The binder, an antibody Fv, covers a patch of a DUF4327 family protein from Oscillatoriales where a helical stretch of aromatic and aliphatic side chains meets loops carrying charged and polar ones. All structures and binding effects described here come from computation, and none has been measured.

Target sequence: MIPTVTHPMVKLQRQVRSLVDSKIIKTTDRIWKISLLYGEEWAHWKQELLEFGFTMQDTIGDLLAVEAWDEE

Starting design: VH: EVQLQQSGTVLARPGTSVKMSCKASGYTFTIYAMHWVKQRPGQGLEWIGSINLESGGANYKQKFKGKAKLTAVTSASTAYMEVNSLTNEDSAVYYCTRLGLSSEDDYWGQGTLVTVSA VL: DIQMTQTTSSLSASLGDRVTIGCRASQDVENDVNWYQQKPDGAVRLLIYYADNLRSGVPSRFSGSGSGTHFSLTISNLEQEDIGTYFCHQLDYEPPTFGSGTKLEIK

Predicted structure:
Amino acid sequence: MIPTVTHPMVKLQRQVRSLVDSKIIKTTDRIWKISLLYGEEWAHWKQELLEFGFTMQDTIGDLLAVEAWDEE
Amino acid sequence: EVQLQQSGTVLARPGTSVKMSCKASGYTFTIYAMHWVKQRPGQGLEWIGSINLESGGANYKQKFKGKAKLTAVTSASTAYMEVNSLTNEDSAVYYCTRLGLSSEDDYWGQGTLVTVSA
Amino acid sequence: DIQMTQTTSSLSASLGDRVTIGCRASQDVENDVNWYQQKPDGAVRLLIYYADNLRSGVPSRFSGSGSGTHFSLTISNLEQEDIGTYFCHQLDYEPPTFGSGTKLEIK
């Protein structure tokens, strides 16, 4: 098996999962709350999430449940 | 224990700028965003914006873009807010806070009073 | 922006009373509402998070209830130290917004 290249959105998922594990946010929180933690770089992540089909009112749990990002 | 210590009262003239500080202790400064909140005399609380203390990136409520500037010096565990072009509308108490977004871990500074008068 | 309305701007009550402070959201914010106390000296602290969870260290005479658009904070057995202004705060919609506040005084 050739190792797969980590999709950039998987990196976002890992960062968000770490925040949930640290109890800073919950999986029931809305995705927009991440903006309170990321400042200017959030605009890039927001655009990527919208293009994938998320809304800012979807939950962090919905974000963390994505297993494949290949279709962007 | 978590503490947020804010700088002292400012008496300022219209058209000038003020820069206030918020020194954090009792936790790892860069893990949590710092938020700022405005309260005009006899009025409620209004969220200004937040700063990511690892990256230095800030997010602002639209009305405060260009009016307020959030910065931090991580080696000093201190966040700053600068308010420019002061008018009497800027006379307020300004709080720094580590907001408990989804938890009870919520901490506020004591507030900085800014009074703008000619 | 979500409007958080506290129609009672000030409230006077006697020691030992049960006091209820209301807060209405302009649209459904589920249970993502916190309650804050601001003491007369300006100090602010969280009392209740996620509508009905009491923060550790806050007296059990404080309680919160509600969901959707209607929320309340109840103080049973009112004490002198409860003087202050109480704010609700929603975090379901960006930007996060506070209520206008209810000032509580002791007769």

Numbering is sequential along each chain. Binder residues are marked VH or VL, and unmarked residues belong to the target. Initially, VH rests on Ile24, Leu36 and Leu37, while VL meets Arg30, Trp32, Lys33 and Gln57. Each candidate is made from, and compared with, the working design, the best so far.

## Candidate 1

VH Ala33Thr, VL Tyr50Phe and VL Tyr93Leu are evaluated together, and the predicted call is unfavorable. No reliable pose emerges, so the cause is uncertain. Threonine puts a hydroxyl where alanine met the nonpolar Leu37, while phenylalanine lacks the hydroxyl that could bond to Asp29.

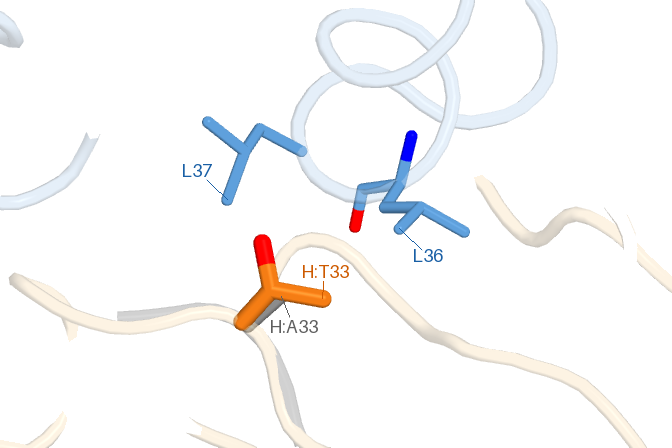
VH Ala33Thr near Leu36 and Leu37, overlaid on the earlier pose, with the old side chain gray, the new one orange and target residues blue. In every panel, a dashed line is a polar contact in that particular model; the text goes by what most predictions agree on, which may be fewer bonds.

## Candidate 2

The computed outcome of VH Ala33Val, VL Leu91Phe and VL Asp92Tyr is a large improvement. VH Val33 reaches Leu36 as well as Leu37, and VL Phe91 gains a backbone hydrogen bond to Trp32. VL Tyr92 trades a salt bridge with Arg30 for packing against Arg30 and Gln57, keeping its backbone bond to Trp32. Nearby, VH Asn59 now bonds to the Ser35 backbone, and VH Leu101 moves from the leucines to Lys33. Fuller packing probably helps, though the swaps share the credit. This becomes the working design.

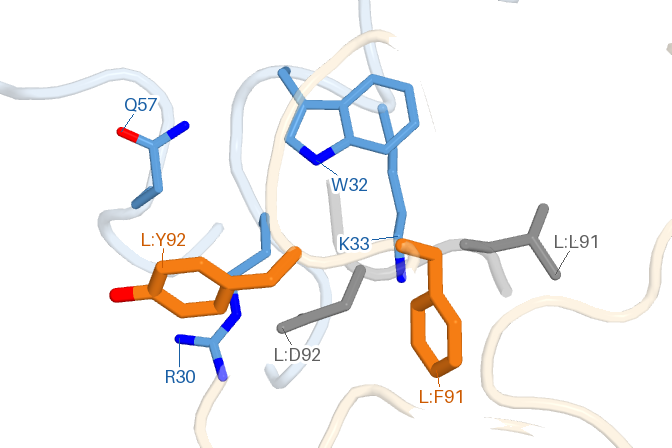
VL Asp92Tyr and VL Leu91Phe with Arg30, Trp32, Lys33 and Gln57.

## Candidate 3

It would seem that VH Gly57Asn and VL Asp32Glu leave predicted affinity higher. The glycine only grazed Gly39, whereas asparagine lies against Tyr38. VL Glu32 keeps the aspartate's salt bridge to Arg30 and also packs against that arginine, plausibly through its extra methylene. Both swaps are carried forward.

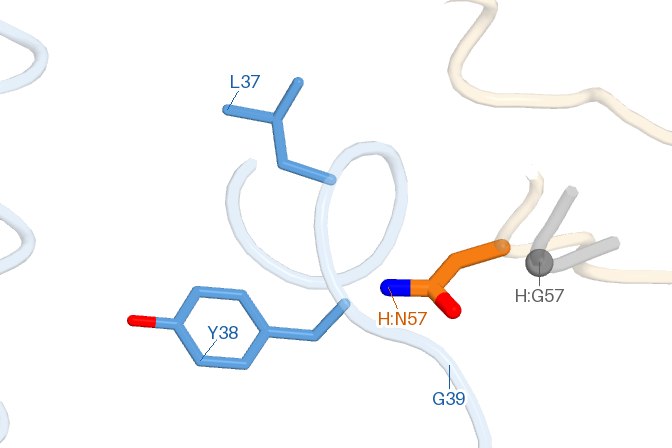
VH Gly57Asn with Leu37, Tyr38 and Gly39.

## Candidate 4

For VH Ser50Asp, VH Ala58Met and VL Glu30Asp, the predicted call is strongly unfavorable. The complex cannot be placed with confidence. VH Ser50 sat at the edge of Leu36, where a carboxylate may be poorly hydrated, and the shorter VL Asp30 might not reach the glutamate's partner, Arg30.

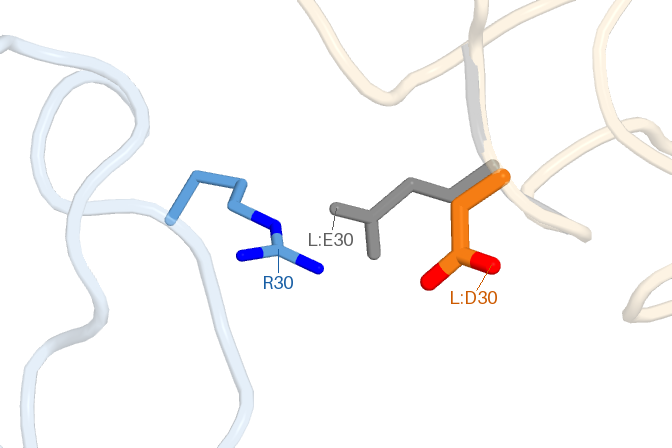
VL Glu30Asp beside Arg30, overlaid on the earlier pose.

## Candidate 5

The modelled outcome of VH Ala58Leu, VH Ser102Pro, VL Glu30Leu and VL Tyr50Trp is a large loss, with no dependable pose. VH Ser102 hydrogen-bonded to Lys26 and Asp29, and proline offers neither a hydroxyl nor a backbone NH. VL Leu30 cannot form the salt bridge to Arg30, while the other swaps enlarge residues that made little contact.

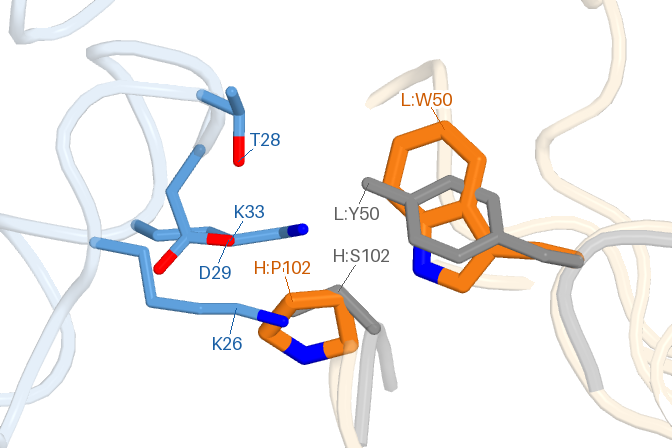
VH Ser102Pro and VL Tyr50Trp near Lys26, Asp29 and Lys33, overlaid on the earlier pose.

## Candidate 6

VH Ser55Pro, VL Tyr92Ser and VL Tyr93Asp appear to leave predicted affinity far lower. The binding mode is unresolved. Both tyrosines lay against Gln57, and VL Tyr92 also covered Arg30, so small polar replacements probably give up useful surface.

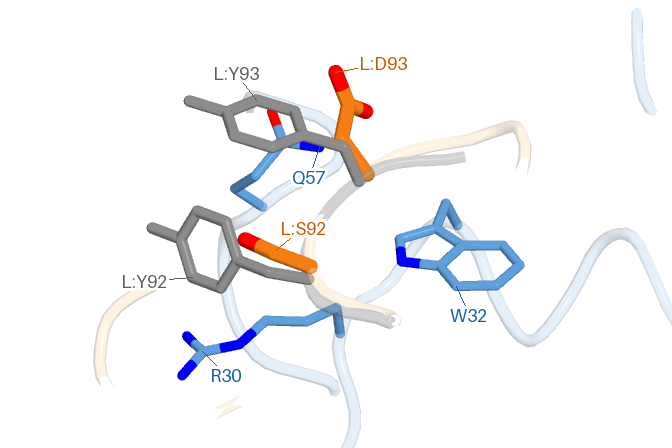
VL Tyr92Ser and VL Tyr93Asp near Arg30, Trp32 and Gln57, overlaid on the earlier pose.

## Candidate 7

VH Tyr32Val, VH Ser55Asp and VL Tyr92Asp are assessed together, and the computed call is strongly unfavorable. No trustworthy pose results. The swaps remove rings that met Ile24, Arg30 and Gln57 and add a charge near Leu37. Restoring the original VL Asp92, once paired with Arg30, does not offset these changes.

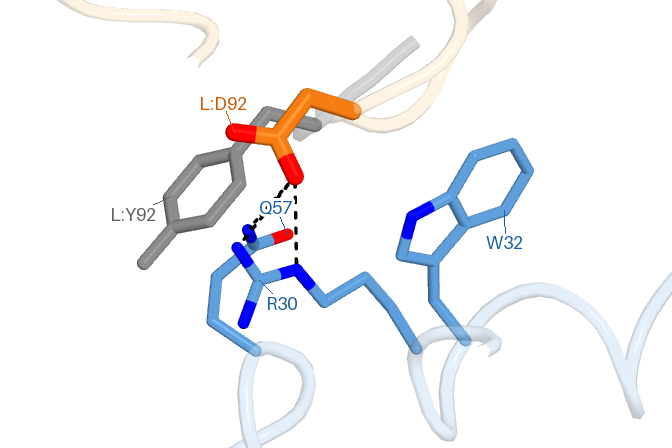
VL Tyr92Asp with Arg30, Trp32 and Gln57.

## Candidate 8

The predicted result of VH Val33Thr, VH Asn59Tyr, VL Tyr50Asn and VL Tyr93Lys is a large loss, and the pose is uncertain. Threonine matches valine in shape but brings polarity to Leu36 and Leu37. The bulky VH Tyr59 may also be unable to reproduce the asparagine's bond to the Ser35 backbone.

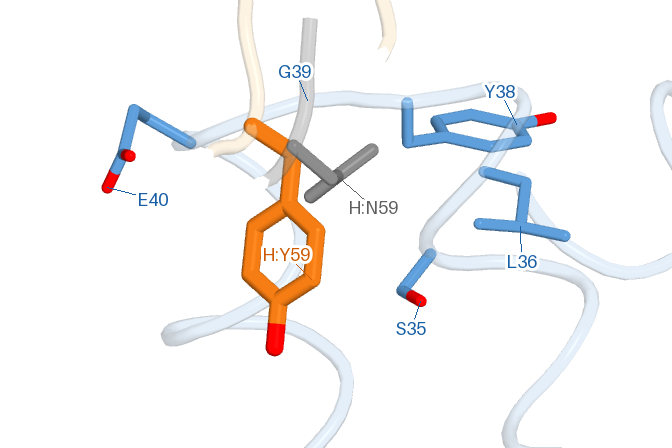
VH Asn59Tyr with Ser35, Leu36, Tyr38 and Gly39.

## Candidate 9

It would seem that VH Leu101Gly, VH Ser102Thr, VL Tyr92Phe and VL Tyr93Glu leave modelled affinity much lower. Without a settled pose, blame cannot be assigned. Glycine removes the side chain that rested on Lys33 and may loosen CDR-H3. VL Phe92 keeps a ring for Arg30, but its own effect is hidden among the other swaps.

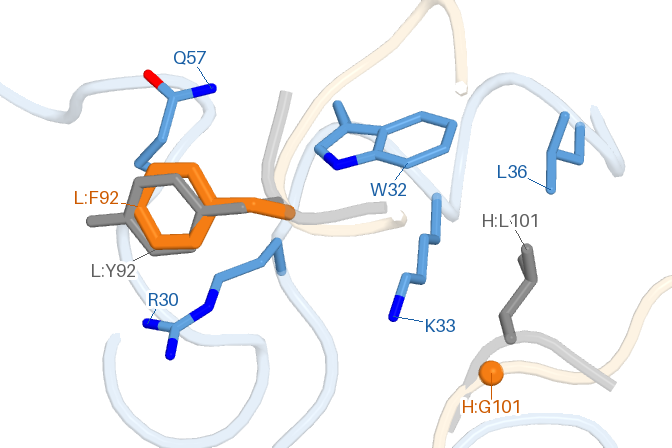
VL Tyr92Phe and VH Leu101Gly near Arg30, Trp32, Lys33 and Gln57, overlaid on the earlier pose.

## Candidate 10

For VH Ser102Ala, VL Tyr50Gly, VL Phe91Ile and VL Pro96Phe, the predicted call is strongly unfavorable. No convincing pose is found. Alanine lacks the hydroxyl that reached Lys26 and Asp29. VL Phe91 and VL Pro96 both met Trp32, so reshaping them together may spoil the fit around its indole.

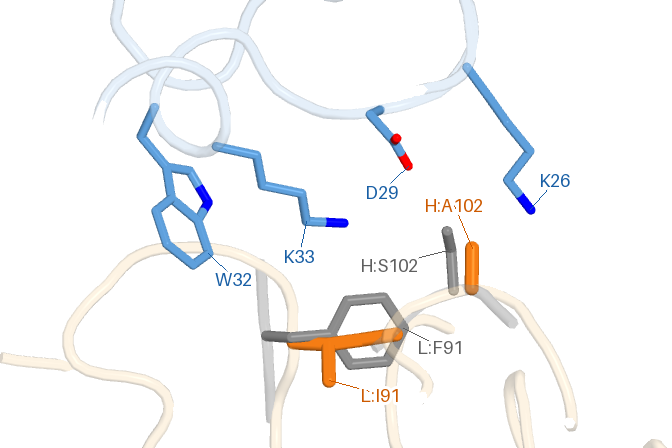
VH Ser102Ala and VL Phe91Ile near Lys26, Asp29, Trp32 and Lys33, overlaid on the earlier pose.

## Candidate 11

The computed outcome of VH Asn57Ile, VL Glu32Trp, VL Tyr93Asn and VL Glu94Leu is a large loss, with the binder's placement in doubt. Removing the glutamates eliminates the groups that paired with Arg30 and hydrogen-bonded to Ser35. Nonpolar bulk is probably a poor substitute beside these polar partners.

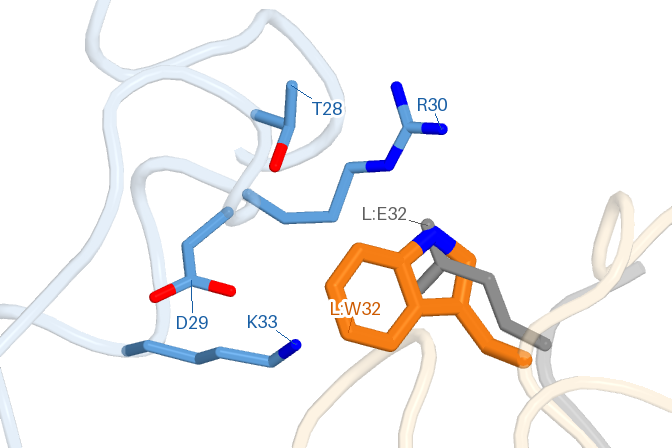
VL Glu32Trp near Asp29, Arg30 and Lys33, overlaid on the earlier pose.

## Candidate 12

VH Asn57Gln, VL Phe91Met and VL Tyr93Val seem to leave predicted affinity far lower. The original residues met Tyr38, Trp32 and Gln57, respectively, but no reliable pose shows what the new ones do. The swaps broadly preserve polarity or hydrophobicity, hinting that length and shape matter too.

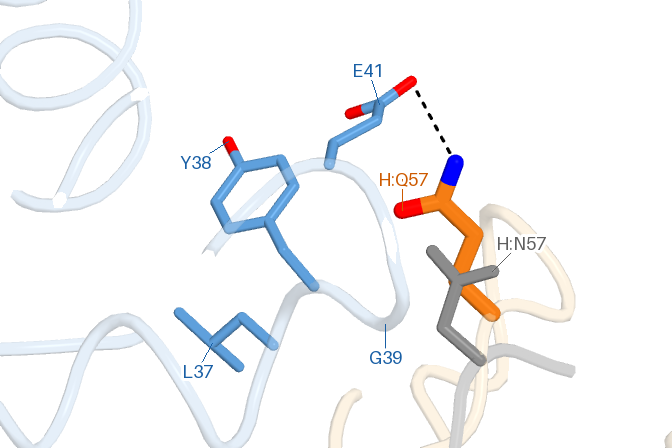
VH Asn57Gln with Leu37, Tyr38 and Gly39.

## Candidate 13

VH Tyr32Ala and VH Ser102Arg are evaluated together, and the modelled call is strongly unfavorable. The alanine still touches Ile24. The arginine, however, loses the serine's hydrogen bonds to Lys26 and Asp29 and comes close to Arg30. Lost bonding and charge repulsion are plausible causes, although the missing tyrosine ring may contribute.

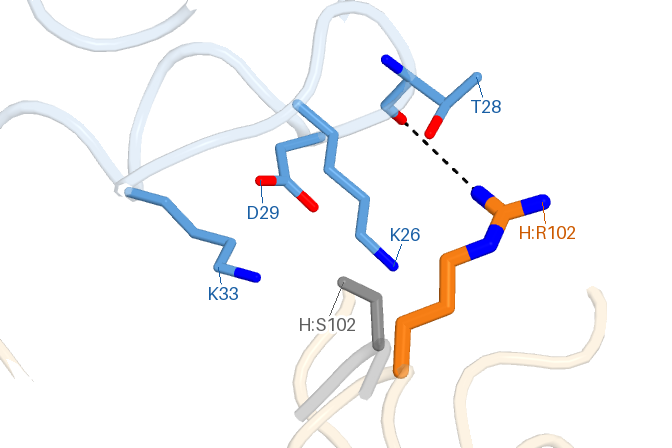
VH Ser102Arg with Lys26, Asp29 and Lys33.

## Candidate 14

The predicted outcome of VH Asn52Trp, VH Leu53Pro, VH Ser103Gly and VL Glu30Arg is an improvement. VH Trp52 keeps contact with Leu37 and extends to Leu19, while VH Asn57 takes over the bond to the Leu37 backbone. VH Leu101 gains a backbone bond to Lys33. The other new residues make no lasting target contact.

The salt bridge from VL Glu30 and the side-chain bonds of VH Ser102 both disappear, so neither seems essential. Wider hydrophobic coverage may outweigh them, though the tryptophan is not tested alone. All four swaps enter the working design.

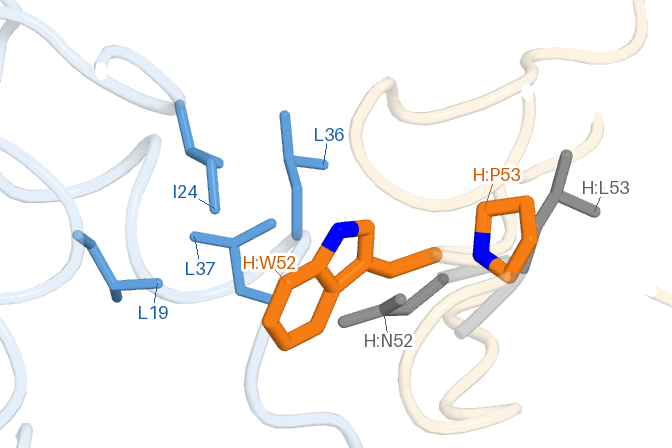
VH Asn52Trp and VH Leu53Pro with Leu19, Ile24, Leu36 and Leu37.

## Candidate 15

It would seem that VL Tyr92Ser and VL Glu94Leu leave computed affinity much lower. Serine bonds through its backbone to Trp32 and Gln57 but loses the tyrosine's packing. Leucine still meets Trp32 but cannot bond to Ser35. VL Phe91 and VL Pro96 lose their contacts with Trp32, VH His35 leaves Leu36, and VL Arg30 approaches the like-charged target Arg30. Together these changes suggest a less well seated CDR-L3.

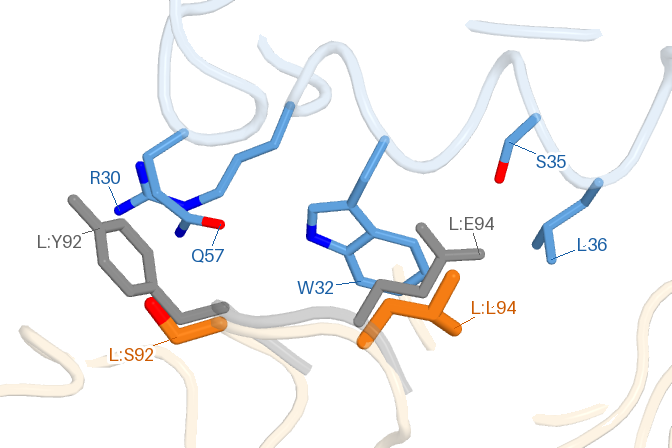
VL Tyr92Ser and VL Glu94Leu with Arg30, Trp32, Ser35 and Gln57.

## Candidate 16

For VH Asn57Trp, VH Ala58Leu and VL Tyr92Arg, the predicted call is strongly unfavorable, and no firm pose is obtained. The asparagine fitted against Tyr38 and Gly39 while bonding to the Leu37 backbone, a site tryptophan may overfill. VL Arg92 would place a positive charge beside Arg30.

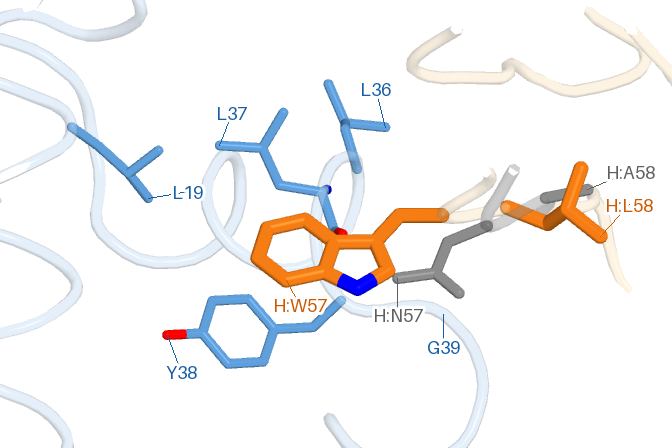
VH Asn57Trp and VH Ala58Leu near Leu37, Tyr38 and Gly39, overlaid on the earlier pose.

## Candidate 17

The modelled outcome of VH Leu101Tyr, VL Tyr92His and VL Tyr93Phe is a large loss. Both new VL rings keep their predecessors' contacts. VH Tyr101 still lies against Lys33 but loses the backbone bond, VH Asn57 leaves Gly39, and VL Arg30 nears the target's Arg30. These modest shifts only partly explain so large a drop.

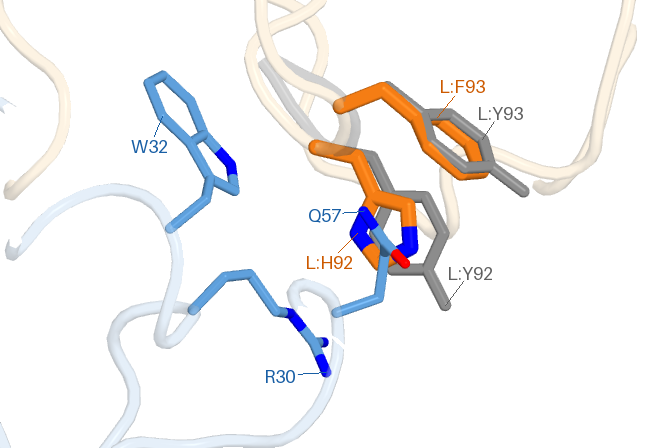
VL Tyr92His and VL Tyr93Phe with Arg30, Trp32 and Gln57.

## What the predictions favor

Candidate 14, which includes the swaps of candidates 2 and 3, is the best overall. It has a confidently modelled interface and is predicted to bind far better than the starting design.

Final design: VH: EVQLQQSGTVLARPGTSVKMSCKASGYTFTIYVMHWVKQRPGQGLEWIGSIWPESGNANYKQKFKGKAKLTAVTSASTAYMEVNSLTNEDSAVYYCTRLGLSGEDDYWGQGTLVTVSA VL: DIQMTQTTSSLSASLGDRVTIGCRASQDVRNEVNWYQQKPDGAVRLLIYYADNLRSGVPSRFSGSGSGTHFSLTISNLEQEDIGTYFCHQFYYEPPTFGSGTKLEIK

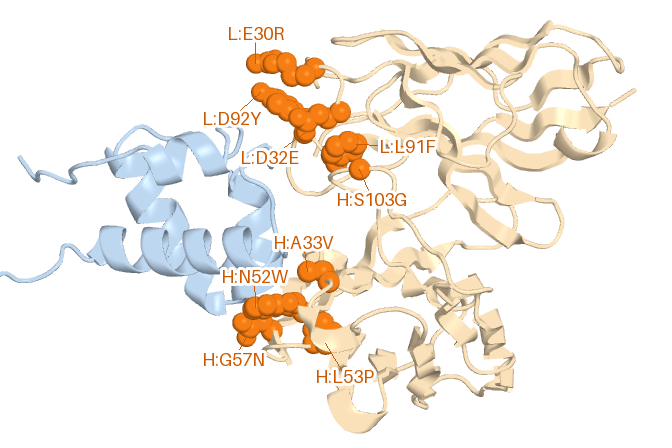
The final complex, with the target pale blue, the binder pale orange and side chains that differ from the start as orange spheres.

The predictions favor nonpolar cover for the target's leucines, with VH Val33 and VH His35 on Leu36 and the broad ring of VH Trp52 across Leu19 and Leu37. Compact amides at VH Asn57 and VH Asn59 suit the adjacent backbone. VH Ile31 meets Ile24, VH Leu101 lies along Lys33, and the small VH Ser102 fits against Lys26.

Around Trp32, they favor an intact CDR-L3, with backbone bonds from VL Phe91 and VL Tyr92, packing from VL Pro96, and VL Glu94 reaching on to Ser35. Arg30 is best served by the carboxylate of VL Glu32 together with the ring of VL Tyr92, and Gln57 by VL Tyr92 and VL Tyr93.

Because swaps always come in groups, the cautions are inferences. The predictions argue against polar groups at VH position 33, larger side chains at VH position 57, replacing the CDR-L3 aromatics, and positive charges that come close to the target's Arg30.